A lysine on the surface of the bacterial enamine deaminase RidA offered a binder two kinds of chemistry: a charged tip for polar partners, and a long hydrocarbon stem for rings to lean against. It sat near the end of a helix, at the site addressed by a 64-residue minibinder.

The target sequence: MAKRTVIEIPGLAHGVPIPNGAKIGNVIFSSAISGKNTETGKLPPDPDEQAEVMFHNLRKFMELAGGTPENIGKMTVFLRDEKYRDSINKAWLKMFPDEHNRPARHAVKADLRGEVLFQIEVMAVL

The starting binder: NHQLRRRLREFQRELREAQRELARNQATPSPDPEYSRIKNEFDRDHIRALQRIIRRLLAEMAAQ

A model of the two together, with the target as the first chain:
């Protein structure tokens, strides 16, 4: 019988009863991951900086889940505005430089809270 | 293989560029020290990913 375990990133706790992610067997599901700096609680206002912090948080999430970004099968991107796609793409290409070895990706526009320009969710398999 | 050699040259160029970017950022860091630390770690991870790809391509070429 599959048993769900919780994944938490120190400093990225939500203000609600929602974990940063969950693991069932070798399958990983994340909640929203943003570009919030876990040490200061701040979101960089620059989109390139915010995207880099967000991808840094994604790597930390994957490590805490017992994997690496290479285990990511799918990423969903939520953008406040299409103009922020370029900032996401810059960080994405640095994390996944091999065009023959990238996760599936889909982006949608969304109303996002506060200073959040974008956020991501991933599904991964260990 | 022409394809493998082309890809290798492209990733080697990208690696040199990534190493230069890290050096520039260390020499002239962001005025935000918390972001600077994250930026450096992110750039180092990018370099490691490129090095891994280059090693895989070199091994594949050696097997031919």
């Amino acid at each position: 019988m599959a048993k769900r375990t919780v994944i938490e990133i120190p400093g990225l706790a939500h203000g609600v009863p929602i974990p940063n992610g969950a693991k069932i067997g070798n399958v990983i599901f994340s909640s929203a991951i943003s570009g919030k700096n876990t040490e200061t609680g701040k979101l960089p206002p620059d989109p390139d900086e915010q995207a880099e912090v967000m991808f840094h948080n994604l790597r930390k999430f994957m490590e805490l889940a017992g994997g690496t970004p290479e285990n990511i099968g799918k990423m969903t991107v939520f953008l406040r505005d299409e103009k922020y796609r370029d900032s996401i793409n810059k960080a994405w290409l640095k994390m996944f430089p091999d065009e023959h070895n990238r996760p599936a990706r889909h982006a949608v526009k969304a109303d996002l809270r506060g200073e959040v320009l974008f956020q991501i969710e991933v599904m991964a398999v260990l | 293989n022409h394809q493998l050699r082309r890809r290798l040259r492209e990733f080697q160029r990208e690696l040199r560029e990534a190493q230069r970017e890290l050096a520039r950022n260390q020499a002239t860091p962001s005025p935000d020290p918390e972001y600077s630390r994250i930026k450096n770690e992110f750039d180092r991870d990018h370099i490691r990913a490129l090095q891994r790809i280059i090693r895989r391509l070199l091994a594949e070429m050696a097997a031919q």

Every structure here was modelled, and every verdict on binding was computed from a modelled interface rather than measured.

That lysine was target K94. At the start, the binder's second helix ran past it, stretching from the target's E39 and T40 loop, across E52, V53 and H56, to the loop holding P97 and D98. The first helix contributed R7, F11 and E21. Each round edited the best binder so far, called the parent sequence.

## Round 1: E34→S and D43→Q

With E34→S and D43→Q on the binder's second helix, predicted affinity fell sharply. E34 had rested against target T40, and D43 had formed a salt bridge with target K94. The variant docked differently, leaving S34 without a steady partner and Q43 against target P10. Neither edit could be blamed alone, and the parent sequence stayed.

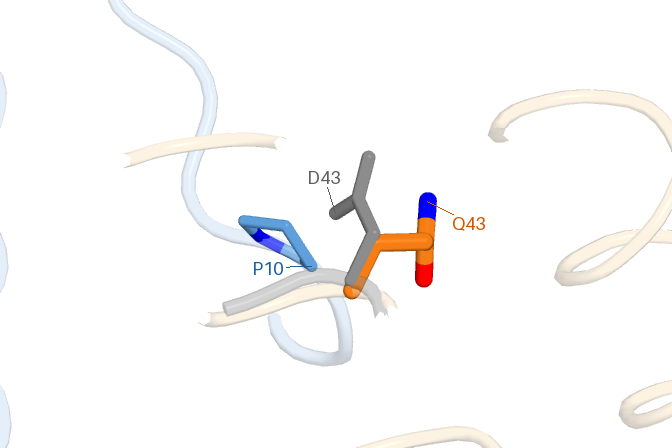
D43→Q near target P10, with the old binder overlaid on the new pose, the old side chain in gray, the new in orange and the target in blue. Dashes in these pictures mark polar contacts in a single prediction; the text goes by what most predictions agree on, which may be fewer bonds.

## Round 2: E34→S and H46→Y

E34→S and H46→Y rendered the binder more potent in the prediction. S34 left target T40 and hydrogen-bonded to N37 and E39 in the same loop. Farther along the binder's helix, H46 had touched target K94, while the larger Y46 also reached P97. Binder R56 gained a salt bridge to target D98, though E21 lost its bridge to K94. Either the small hydroxyl or the broader ring could have helped, and both were kept.

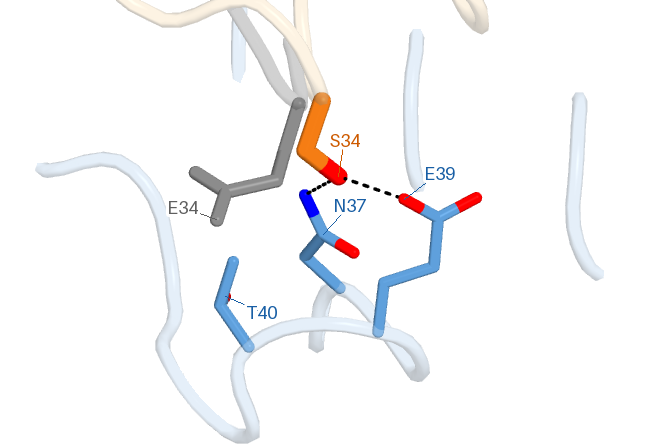
E34→S beside target N37, E39 and T40.

## Round 3: S34→D

Relative to the parent sequence, S34→D made the modelled interaction much weaker. Aspartate gave up serine's hydrogen bonds to target N37 and E39 and lay against T40. A carboxylate probably suited this acidic loop poorly because it could not donate a hydrogen bond. Serine stayed.

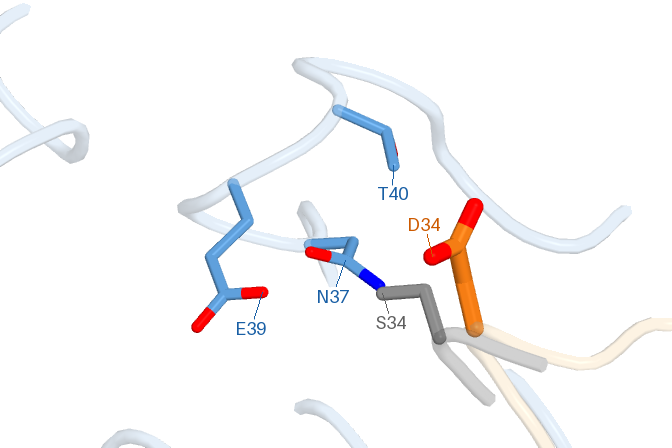
S34→D with target N37, E39 and T40.

## Round 4: E41→T and F42→W

The E41→T and F42→W variant was expected to bind about as well as the parent sequence. T41 settled against target H56, which E41 had only grazed. W42 kept phenylalanine's contacts with target E52, F55, A91 and K94 and added M95, but binder D43 lost its bridge to K94. The pocket seemed to accept a larger ring without net benefit, and neither edit was retained.

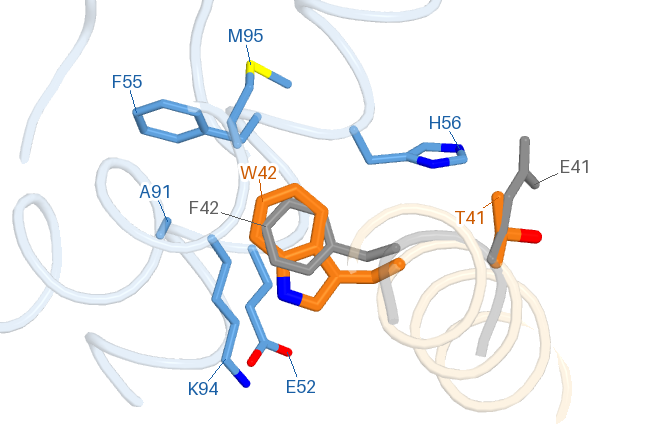
F42→W and E41→T among target E52, F55, H56, A91, K94 and M95.

## Round 5: R37→K

In the computation, R37→K appeared neutral. Lysine made the same salt bridge to target E39 as arginine, suggesting that positive charge mattered more than shape. The parent sequence kept R37.

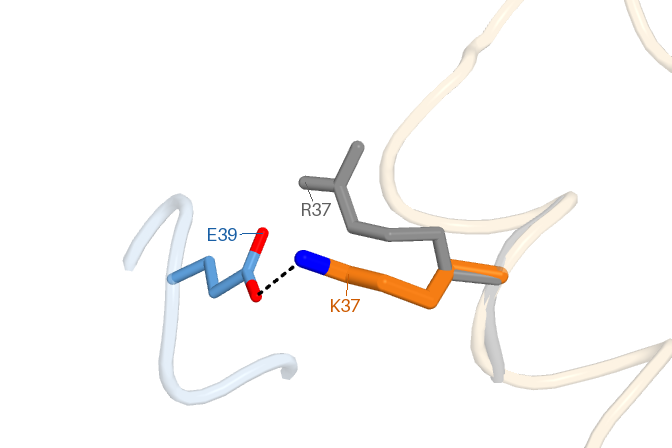
R37→K next to target E39.

## Round 6: K39→R

With K39→R included, the binder was predicted to outbind the parent sequence. K39 had paired with target E52 but also sat close to the positive K94. Arginine only brushed E52 and avoided that like-charge encounter. Meanwhile, binder E21 regained its bridge to K94, and D43 no longer crowded E52. The gain may have come from this better arrangement of charges, and R39 was carried forward.

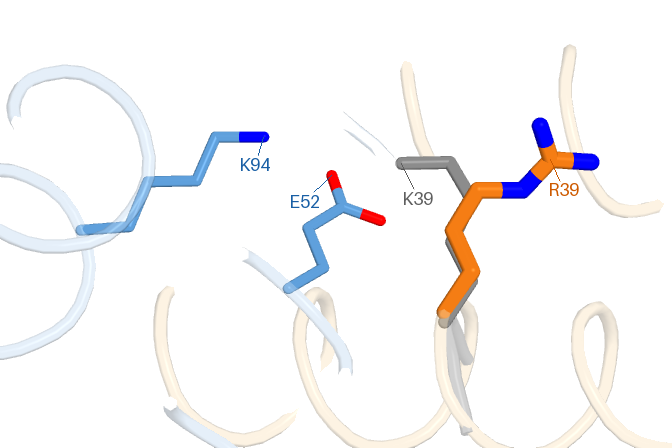
K39→R with target E52 and K94.

## Round 7: Y35→R and R56→L

Placing Y35→R and R56→L on the binder greatly decreased computed affinity. Y35 had lain across target E49 and V53 and hydrogen-bonded to E52. Arginine formed salt bridges with those glutamates but lost V53, while L56 gave up the bridge to target D98. The new charge pairs apparently could not repay the losses, and both edits were dropped.

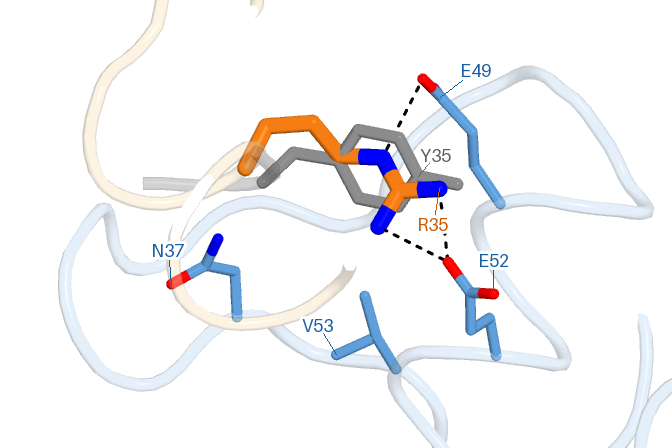
Y35→R among target N37, E49, E52 and V53.

## Round 8: S34→T

S34→T left the binder less potent, according to the model. Threonine still hydrogen-bonded to target N37 and touched E39, but lacked serine's hydrogen bond to E39. Its extra methyl group may have restricted where the hydroxyl could point. S34 remained.

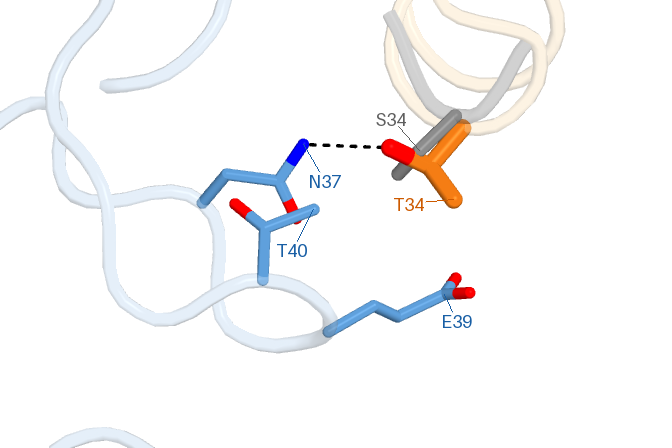
S34→T beside target N37, E39 and T40.

## Round 9: F42→Y and Y46→K

Compared with the parent sequence, F42→Y and Y46→K made the predicted interaction far weaker. Y42 kept the pocket contacts, reached target M95 and hydrogen-bonded to the backbone of A91. K46 stayed against target K94 but lost P97. Burying a hydroxyl could have been costly, as could replacing a ring with a positive charge beside K94. Neither edit survived.

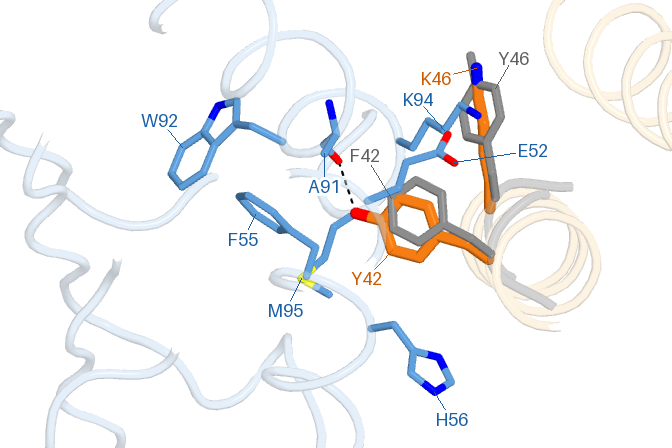
F42→Y and Y46→K with target residues including F55, A91, K94 and M95.

## Round 10: Y35→F and I38→T

The Y35→F and I38→T variant was expected to bind much less tightly. F35 still covered target E49 and V53 but had no hydroxyl for E52. T38 met target V53 and H56 as isoleucine had, though with less hydrocarbon, and binder E41 lost a salt bridge to target K60. Any of these changes might have contributed, and the pair was discarded.

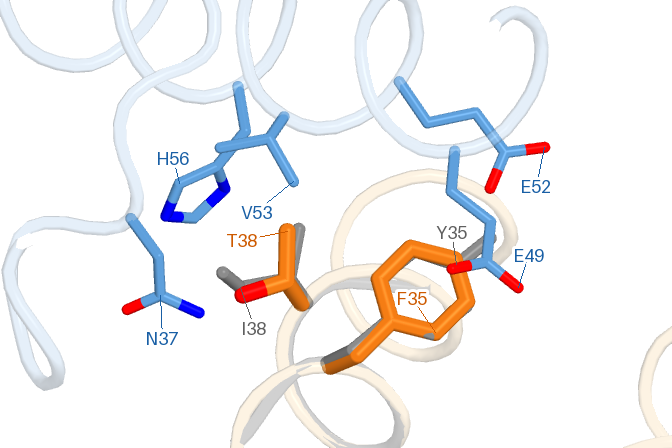
Y35→F and I38→T near target E49, E52, V53 and H56.

## Round 11: R39→H and Y46→D

In the model, R39→H and Y46→D appeared to compromise binding. H39 hydrogen-bonded to target E52, which arginine had merely skimmed. D46 kept contact with target K94 but fell short of P97, and binder D43 again approached the like-charged E52. Losing the ring at 46 was a plausible, though unisolated, cause. The parent sequence stood.

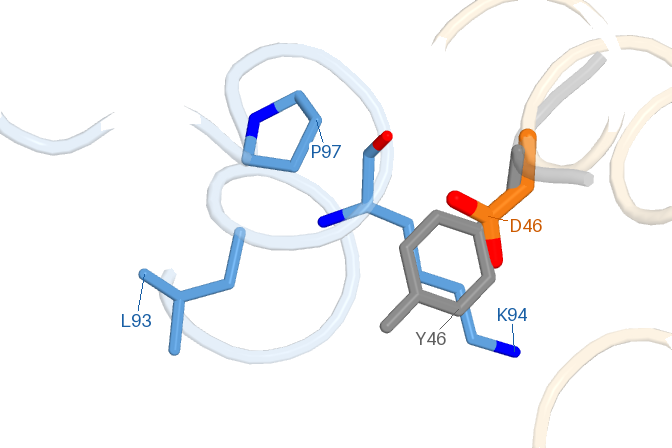
Y46→D beside target L93, K94 and P97.

## Round 12: E41→Q and D45→E

Carrying E41→Q and D45→E, the binder was predicted to track the parent sequence closely. Q41 lost the bridge to target K60 and only just reached H56, while E45 preserved aspartate's pairing with target R59. The K60 bridge looked dispensable, unless the edits offset each other. Neither was adopted.

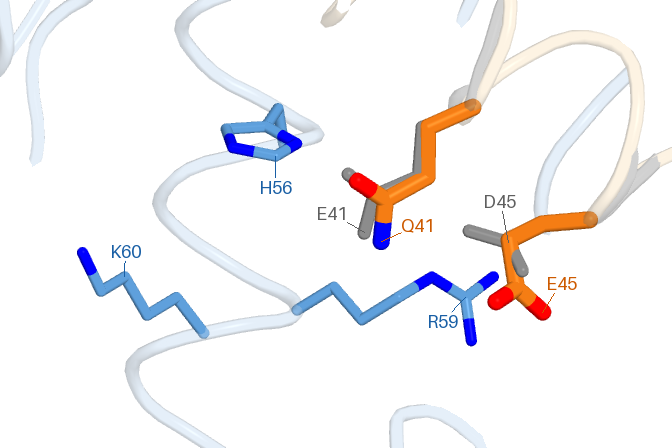
D45→E and E41→Q with target H56, R59 and K60.

## Round 13: E41→R

With E41→R on the binder, computed affinity roughly matched that of the parent sequence. Reversing the charge swapped a salt bridge with target K60 for one with target E63. Having partners of both signs nearby probably made this position forgiving. E41 stayed.

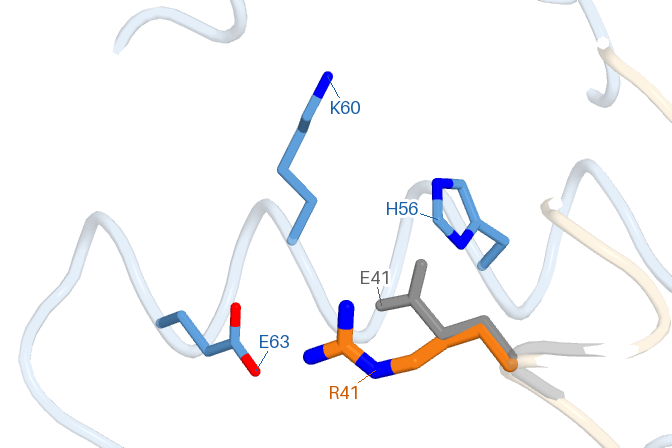
E41→R near target H56, K60 and E63.

## Round 14: D43→Q and D45→E

D43→Q and D45→E raised the binder's predicted potency. Q43 replaced the salt bridge to target K94 with a hydrogen bond, and E45 maintained the bridge to target R59. A neutral amide may have held K94 without risking repulsion from nearby E52. Still, neither edit was tried alone, and D43→Q had fared badly in different company in round 1. Both entered the parent sequence.

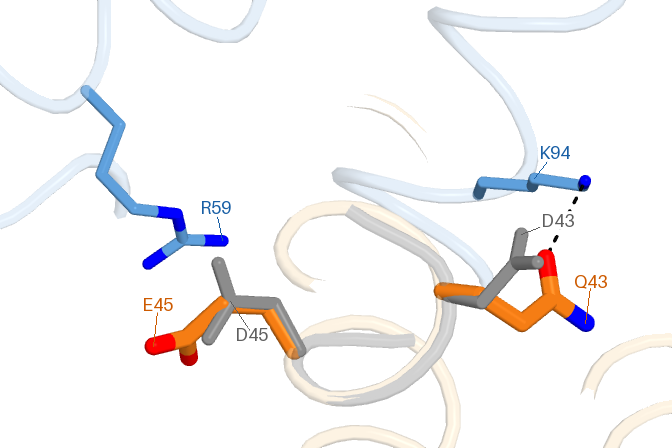
D45→E and D43→Q with target R59 and K94.

## Round 15: Y35→E

Against the parent sequence, Y35→E weakened the modelled interaction. Tyrosine's packing with target E49 and V53 disappeared, along with its hydrogen bond to E52, and the new carboxylate sat near the negative E49. Lost contact and repulsion likely both contributed, and Y35 was retained.

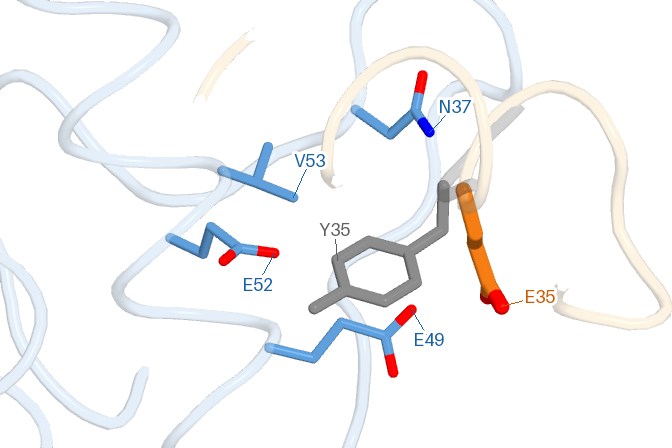
Y35→E among target N37, E49, E52 and V53.

## Round 16: I38→H and A49→G

The I38→H and A49→G variant was predicted to bind far less tightly. H38 still touched target H56 but lost V53, as did neighbouring binder Y35. Glycine removed alanine's contact with target P97 and may also have loosened the helix. Nonpolar contact was lost at both sites, and both edits were rejected.

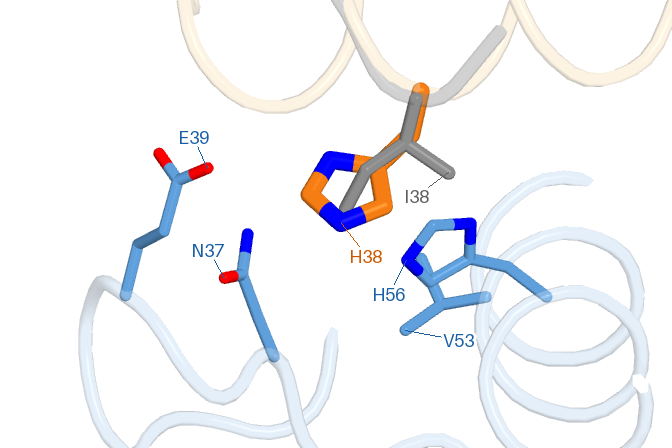
I38→H with target N37, E39, V53 and H56.

## What the predictions favored

The best design came from round 14. It carried E34→S, K39→R, D43→Q, D45→E and H46→Y, and was predicted to bind far better than the start, with a confidently modelled interface.

Its sequence: NHQLRRRLREFQRELREAQRELARNQATPSPDPSYSRIRNEFQREYIRALQRIIRRLLAEMAAQ

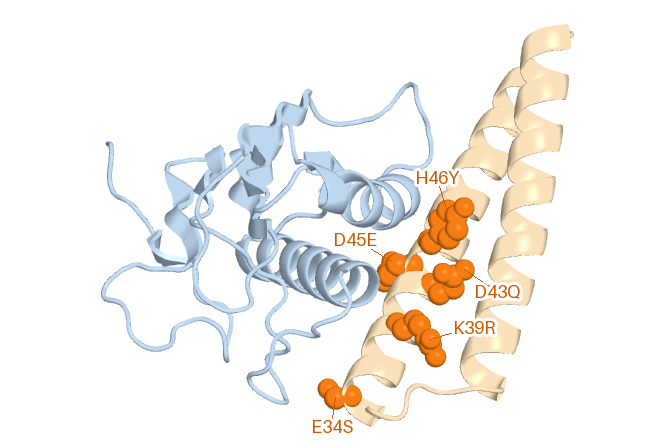
The final complex, with the target in pale blue, the binder in pale orange and the side chains changed from the start as orange spheres.

The predictions favored a helix with a largely nonpolar binding face. That meant tyrosine at binder position 35 to cover target V53 and hydrogen-bond to E52, isoleucine at 38 against V53 and H56, and a hydrophobic aromatic at 42 between F55, A91 and K94. Tyrosine at 46 spanned target K94 and P97, with binder A49, L50 and I53 gathered around that proline. Many of these preferences rested on paired edits, and positions 50 and 53 were never varied.

Around that face, the models favored serine at binder position 34, arginine over lysine at 39, and glutamine at 43 together with glutamate at 45. Either arginine or lysine served at 37, and 41 tolerated either charge. They argued against acids at 34 or 35, even an extra methyl at 34, and combinations that stripped nonpolar contact from target V53 or P97, even where new salt bridges or hydrogen bonds came in exchange.